Designing a minibinder against a Rhodobacterales acetyltransferase

Our target is an acetyltransferase (GNAT) domain-containing protein from Rhodobacterales: MTPTRARLRHMPALLAILWAHTRAPDQTAPAQPIVARPRRADIVLMARIILRRWVWISFDDTGPAGFLARDGARVHALYVHPRAQRRGHGSALLRHAKSAIPTGDWLELWTLQDNAPARAFYAAHGFDVARFGTGMGNDENLPDLHLVWQAKAAA

Our starting binder is: MLSKESKEDIEVFVEIWKEGFGDIAEYKEELLEQIMEFFKQLKEENPNMSDEEIIDELFKVLEEYDESGKEFFKEIKEEFLKKLEEQ

Predicted structure:
């Protein structure tokens, strides 16, 4: 399960994964962002980050199963297709992102304080809380959480 | 000749710009940046093609996708070539 760098031809599948999480939330998950962004804005953004080489894909035997977008030390997105959840794709993508961080440097991300599943996932993967934020200026304008993981030398 | 995968990438790129922008002129700098990065990617995937061959194939698809964008993409090609020479 080795992530592969995304290409433009993968966009329909990646957008389907993104939109499954951001456009049709179930009632037991955190509410979708209050800021409604048109689908075309997501299309342009996805193309931009794929062309900037930020995006990595974890495949299963049916195609793209999850993706992670990373700009250097910062993870901007990590999504796994609902059909493929709890099968190790999120862990493989996150492990791959960690492998790109030089020893002594940090991998960082933000998630909503109310997103308990994401918080549990990152805690299980060694991320620590650096800061509780007000969320002012994020897309949701909701309280967020700054999570960090430091790359350490192998024992 | 561009690979099948590269042709698929170009066709998705055209669809993105057609679907994503009503007024393409407002996004000209973003478009040029994306085309520059895409050109670098096409070079990596098509090592037996010259820069000129790749540029010609890429802009042929962009200009011929539909008539409404043809003159715009001719202008974009000229600006792209200027940016490339400044590299």
């Amino acid at each position: 399960m080795t992530p592969t760098r995304a290409r433009l031809r993968h966009m329909p599948a990646l957008l389907a994964i993104l939109w499954a999480h951001t456009r049709a939330p179930d009632q037991t998950a955190p509410a979708q962002p209050i800021v409604a962004r048109p689908r075309r804005a997501d299309i342009v953004l996805m193309a931009r980050i794929i062309l900037r080489r930020w995006v990595w894909i974890s495949f299963d035997d049916t195609g793209p199963a999850g993706f992670l977008a990373r700009d250097g030390a910062r993870v901007h997105a990590l999504y796994v297709h609902p059909r493929a959840q709890r099968r190790g794709h999120g862990s493989a993508l996150l492990r791959h992102a960690k492998s790109a961080i030089p020893t002594g440097d940090w991998l960082e991300l933000w998630t909503l304080q109310d997103n308990a599943p994401a918080r549990a996932f990152y805690a299980a993967h060694g991320f620590d809380v650096a800061r509780f934020g007000t969320g002012m200026g994020n897309d949701e304008n909701l309280p967020d959480l700054h999570l960090v993981w430091q790359a350490k030398a192998a024992a | 000749m561009l690979s099948k995968e590269s042709k698929e990438d170009i066709e998705v790129f055209v669809e993105i710009w057609k679907e994503g922008f009503g007024d393409i002129a407002e996004y000209k700098e973003e478009l040029l940046e994306q085309i520059m990065e895409f050109f670098k990617q096409l070079k990596e995937e098509n090592p037996n093609m010259s820069d000129e061959e790749i540029i010609d194939e890429l802009f042929k698809v962009l200009e011929e996708y539909d008539e409404s964008g043809k003159e715009f993409f001719k202008e974009i090609k000229e600006e792209f070539l200027k940016k490339l020479e400044e590299q």

Every structure and every shift in binding here is computed, and none has been checked by measurement.

The starting binder is our reference, and the first candidate changes isoleucine 55 to threonine, in helix 3, where it makes no steady target contact. When you put this mutation into the binder, predicted affinity holds. Threonine stays clear of the target too, which probably explains why. We keep the reference.

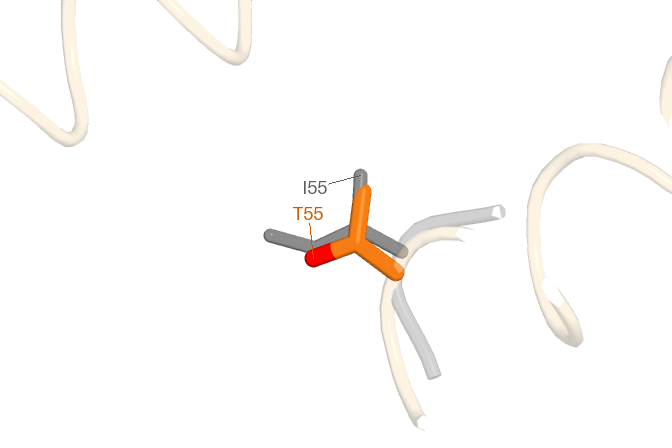
Isoleucine 55 to threonine, with the old side chain gray and the new one orange; target residues, blue in these close-ups, are too distant to appear. Dashes in these pictures mark polar contacts in a single prediction; some don't hold up in repeat predictions, and the text doesn't count them.

Next come aspartate 9 to glutamate and glycine 20 to aspartate in helix 1, with glutamate 30 to histidine in helix 2. Asp9 forms salt bridges with the target's Arg7 and Arg9, packs against its Leu8 and hydrogen-bonds to the Arg9 backbone. Gly20 grazes target Arg40 and Val44, and Glu30 pairs with target Arg48. After these mutations, the binder is predicted to bind far more loosely. It has no reliable modelled placement, so we can only speculate that glutamate is too long for the backbone hydrogen bond. Any of the three could be responsible.

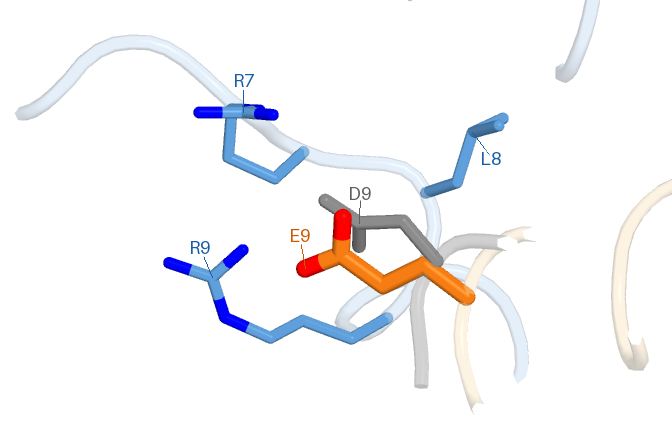
Aspartate 9 to glutamate, overlaid on the reference pose, beside target Arg7, Leu8 and Arg9.

Now take glutamate 45 to arginine, in helix 2, where the acid pairs with target Arg7. Where this mutation is made, predicted affinity slips. The binder's position becomes uncertain, plausibly because we have replaced an attraction with two positive charges facing each other.

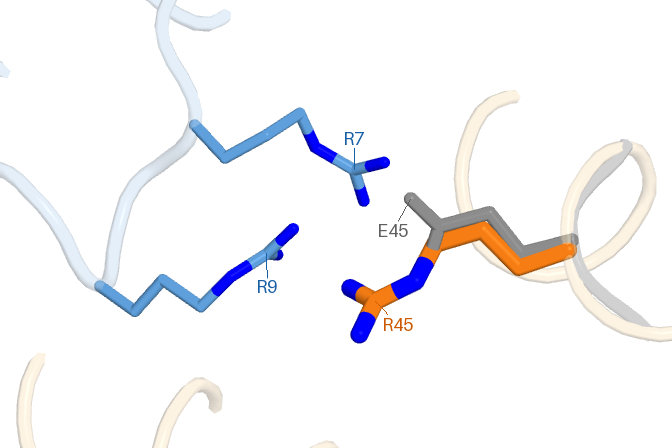
Glutamate 45 to arginine, overlaid on the reference pose, near target Arg7 and Arg9.

Also in helix 2, we try glutamine 34 to phenylalanine. The glutamine rests against target Leu51. When you put the ring there, computed affinity falls, and no dependable binding arrangement emerges. A greasy neighbor ought to suit leucine, but this one may be too bulky.

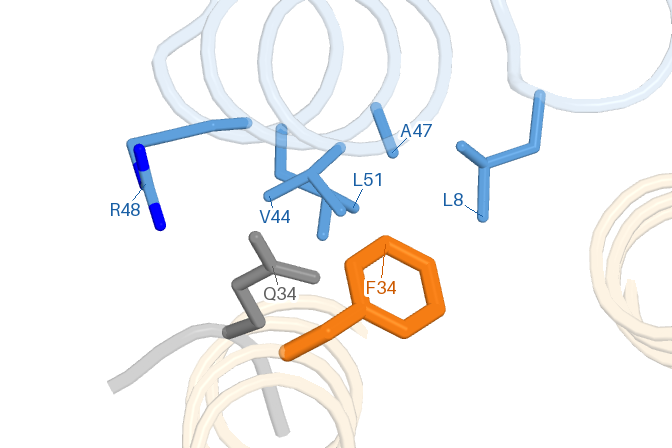
Glutamine 34 to phenylalanine, with target Leu8, Val44, Ala47, Arg48 and Leu51.

Back in helix 1, we change aspartate 9 to lysine, at the residue that engages target Arg7, Leu8 and Arg9. After this mutation, the binder is expected to bind much more loosely, and its placement is unresolved. Lysine presumably repels the arginines, and it cannot accept the backbone hydrogen bond.

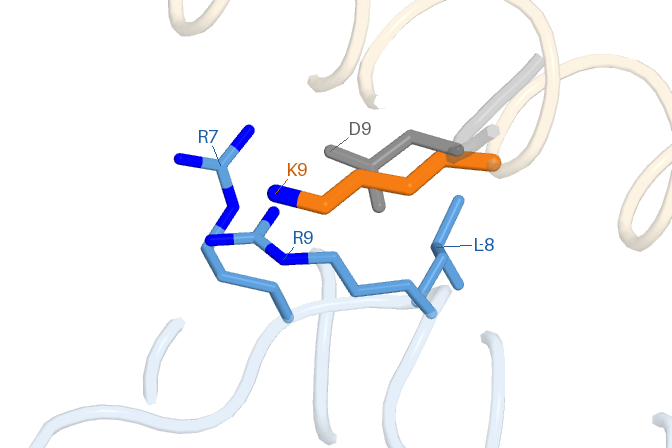
Aspartate 9 to lysine, overlaid on the reference pose, beside target Arg7, Leu8 and Arg9.

This candidate combines glutamate 8 to alanine, glutamate 30 to aspartate and glutamate 44 to tyrosine. Glu8, in helix 1, brushes target Arg9, while Glu30 and Glu44 in helix 2 pair with target Arg48 and Arg53. Where these mutations are made, modelled affinity slips. We have no trustworthy pose to inspect, but removing acids from beside an arginine-rich surface is a plausible cost.

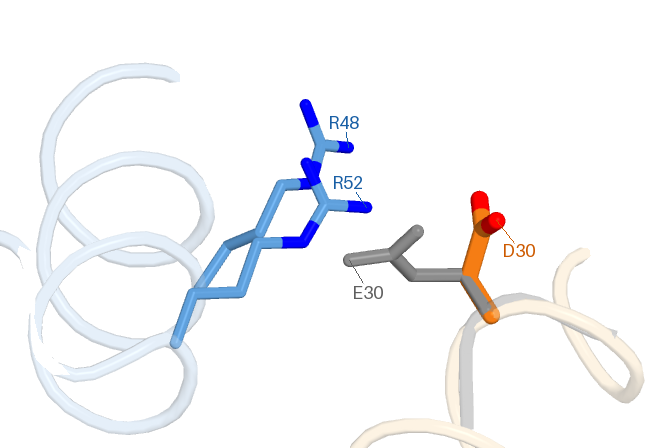
Glutamate 30 to aspartate, overlaid on the reference pose, near target Arg48 and Arg52.

Consider glutamate 8 to isoleucine, aspartate 9 to glutamate and glutamine 41 to glutamate. We have met the first two positions, beside target Arg9; Gln41, in helix 2, lies against target Arg7 and hydrogen-bonds to it. When you put these into the binder, predicted affinity falls, and the placement is again doubtful. Both candidates carrying Glu9 have lost ground, suggesting that length matters as well as charge, though neither isolates that mutation.

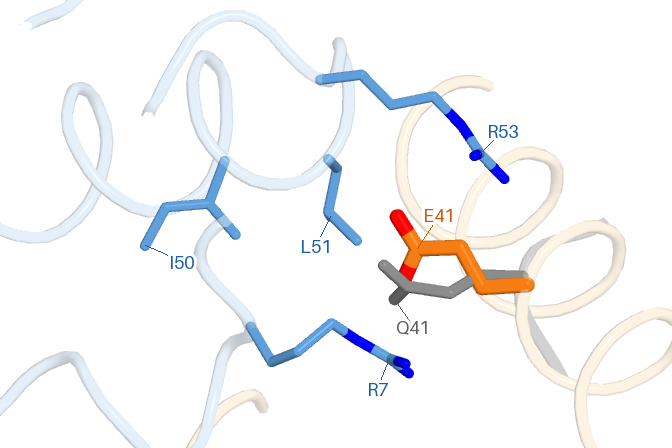
Glutamine 41 to glutamate, overlaid on the reference pose, with target Arg7, Ile50, Leu51 and Arg53.

We turn to valine 12 to tyrosine, phenylalanine 13 to histidine and glutamate 33 to glutamine. In helix 1, Val12 touches target Leu8, and Phe13 touches target Leu8 and Leu51. Glu33, in helix 2, pairs with target Arg52. After these mutations, the binder is predicted to bind more loosely, with no convincing pose. Polar rings may fit poorly against the leucines, and glutamine gives up a charge. The starting design remains our reference.

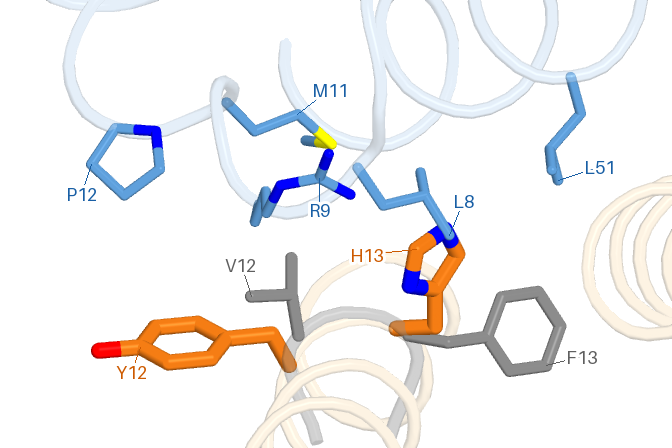
Valine 12 to tyrosine and phenylalanine 13 to histidine, overlaid on the reference pose, with target Leu8, Arg9, Met11, Pro12 and Leu51.

Now we try isoleucine 16 to leucine, in helix 1, against the target's hydrophobic Met11, Ile43 and Ala47. Where this mutation is made, predicted affinity climbs. Leucine keeps Met11 and Ile43, and binder Val12 picks up target Arg9. Yet the binder loses Glu33's salt bridge to Arg52, Glu37's packing on Leu51 and Gln41's hydrogen bond to Arg7. The contacts don't explain the gain; perhaps leucine, branching farther from the backbone, sits more comfortably in the helix. This becomes the reference.

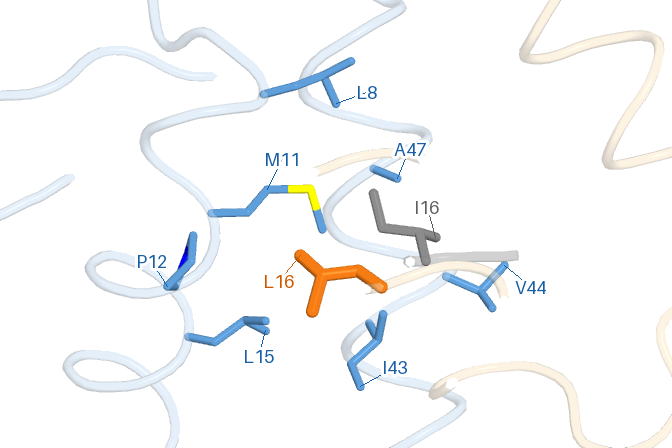
Isoleucine 16 to leucine, among target Leu8, Met11, Pro12, Leu15, Ile43, Val44 and Ala47.

Next is glutamate 37 to aspartate, in helix 2, where the side chain now just skims target Leu51. When you put this into the binder, computed affinity holds. Aspartate packs against Leu51 and pairs with target Arg52, but these contacts bring no clear benefit. Either acid seems acceptable, and we keep Glu37.

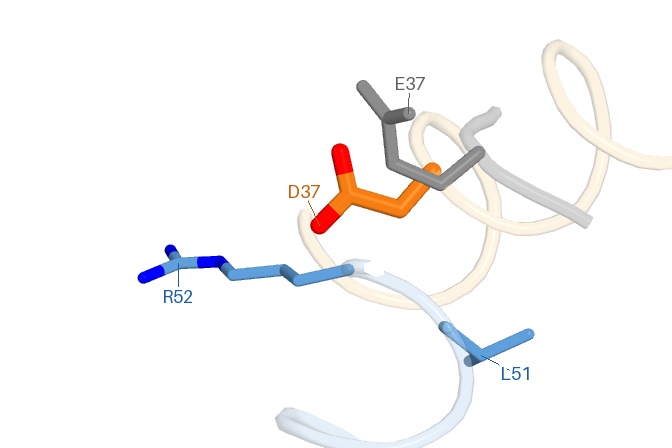
Glutamate 37 to aspartate, beside target Leu51 and Arg52.

Here we combine phenylalanine 21 to methionine, glutamine 34 to valine and lysine 83 to arginine. Phe21, in helix 1, contacts target Val44, Gln34 contacts target Leu51, and Lys83 in helix 4 has no steady target partner. After these mutations, the binder is predicted to bind tighter. Met21 now lies against target Arg40 and Val34 against target Ala47, while Arg83 stays uninvolved. The binder's Val12, Leu16 and Tyr27 gain target Pro12, Leu15 and Arg40, respectively, although Val12 leaves Leu8 and Glu30 loses its salt bridge. Compact valine may let the helices settle where phenylalanine at 34 could not, but we cannot apportion credit. All three enter the reference.

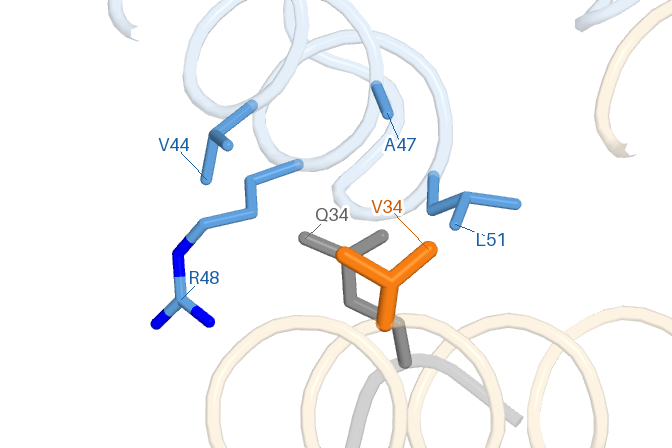
Glutamine 34 to valine, with target Val44, Ala47, Arg48 and Leu51.

Then come serine 6 to threonine, glutamate 26 to asparagine and serine 50 to threonine. Ser6, in helix 1, grazes target Arg7, and the other two sit in loops without steady target contacts. Where these mutations are made, modelled affinity climbs. Thr6 still only grazes Arg7 and the loop residues gain no partners, so the contacts offer no explanation. We carry all three into the reference.

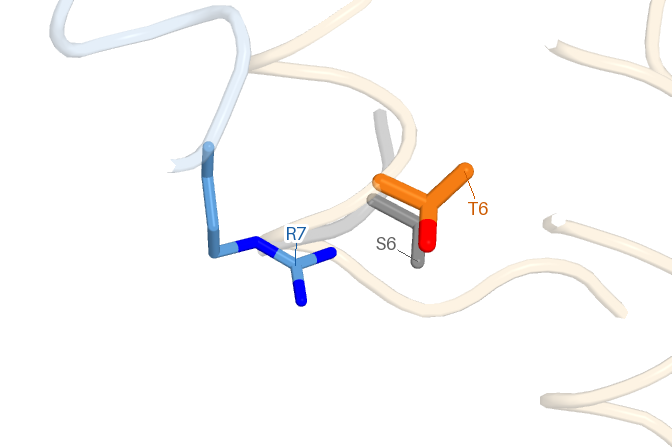
Serine 6 to threonine, near target Arg7.

Now consider tryptophan 17 to leucine, glutamate 33 to proline and glutamate 45 to aspartate. Trp17, in helix 1, packs against target Val44; Glu33 now pairs with target Arg48, and Glu45 with target Arg7. When you put these into the binder, predicted affinity falls sharply. Leu17 hardly reaches target Ile43, Pro33 only brushes Arg48, and Asp45 switches to target Arg53. The binder's Glu8, Met21 and Val34 also lose packing. Removing a large ring and putting proline into a helix could each unsettle the binding face.

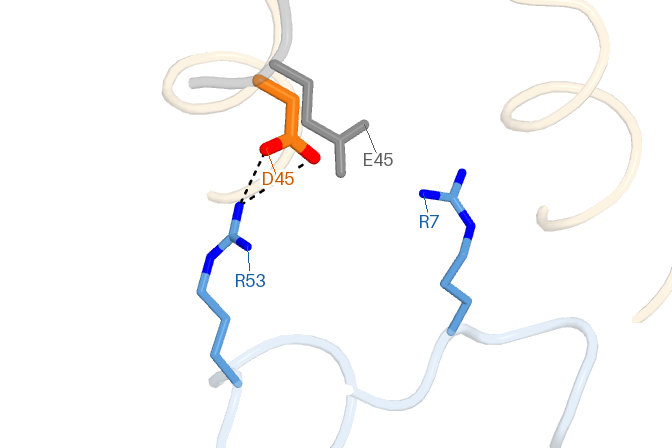
Glutamate 45 to aspartate, with target Arg7 and Arg53.

Another candidate has leucine 16 to methionine, glutamate 19 to leucine and glutamate 33 to aspartate. Leu16 touches target Met11, Leu15 and Ile43, nearby Glu19 has no steady contact, and Glu33 pairs with target Arg48. After these mutations, the binder is expected to bind as before. Met16 contacts target Met11 and Pro12, Leu19 stays uninvolved, and Asp33 keeps the salt bridge, though binder Val34 loses target Ala47. Preserving hydrophobicity at 16 and charge at 33 seems sufficient. The reference stands.

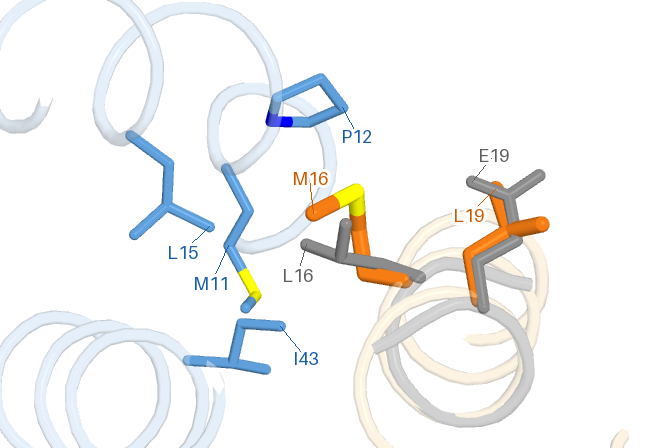
Leucine 16 to methionine and glutamate 19 to leucine, with target Met11, Pro12, Leu15 and Ile43.

Along helix 2, we try glutamate 33 to aspartate, glutamate 37 to glycine and glutamate 44 to asparagine. Glu33 pairs with target Arg48 and Glu44 with target Arg53. Glu37 now packs against target Arg48 and Leu51 and bridges Arg48 and Arg52. Where these mutations are made, predicted affinity slips. Asp33 retains its partner, but Gly37 scarcely meets Leu51 and Asn44 loses steady contact. Since Asp33 appeared tolerable before, the lost acids at 37 and 44 are likelier causes, and glycine may also loosen the helix.

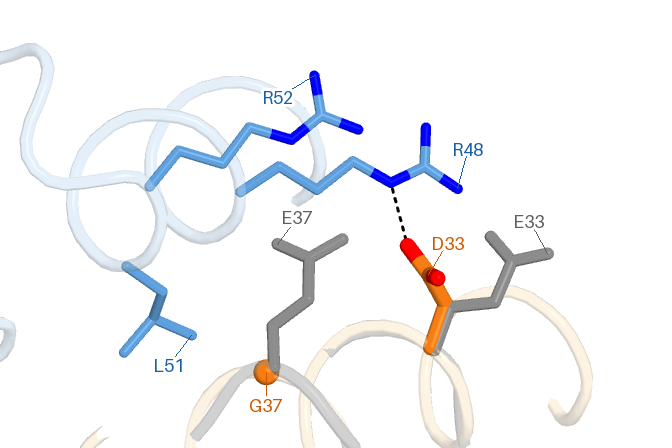
Glutamate 37 to glycine and glutamate 33 to aspartate, with target Arg48, Leu51 and Arg52.

Our best design therefore carries Thr6, Leu16, Met21, Asn26, Val34, Thr50 and Arg83. It has a confidently modelled interface and is predicted to bind far better than the start.

Its sequence is: MLSKETKEDIEVFVELWKEGMGDIANYKEELLEVIMEFFKQLKEENPNMTDEEIIDELFKVLEEYDESGKEFFKEIKEEFLKRLEEQ

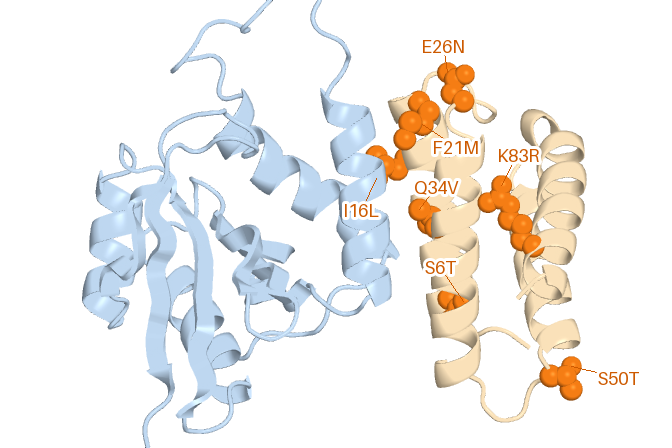
The final complex, with the target pale blue, the binder pale orange and side chains that differ from the start as orange spheres.

So what does this target want? The predictions favor a hydrophobic center edged with acids, presented by the binder's first two helices. Binder Val12, Phe13, Leu16, Trp17, Met21, Val34 and Phe38 cover the target's Leu8, Met11, Pro12, Leu15, Ile43, Val44, Ala47 and Leu51, while loop residue Tyr27 hydrogen-bonds to target Arg40. Leucine is favored over isoleucine at 16, with methionine apparently acceptable, and a compact side chain seems to suit 34.

Around that center, the predictions favor binder Asp9 against target Arg7 and the Arg9 backbone, Glu45 against Arg7, Glu44 against Arg53, and either acid at 33 and 37, facing Arg48 and Arg52. They argue most directly against positive charge at 9 or 45 and phenylalanine at 34. More tentatively, because these mutations came in groups, they discourage lengthening Asp9, putting polar rings at 12 and 13, shrinking Trp17, removing the surrounding acids, and placing proline or glycine in helix 2.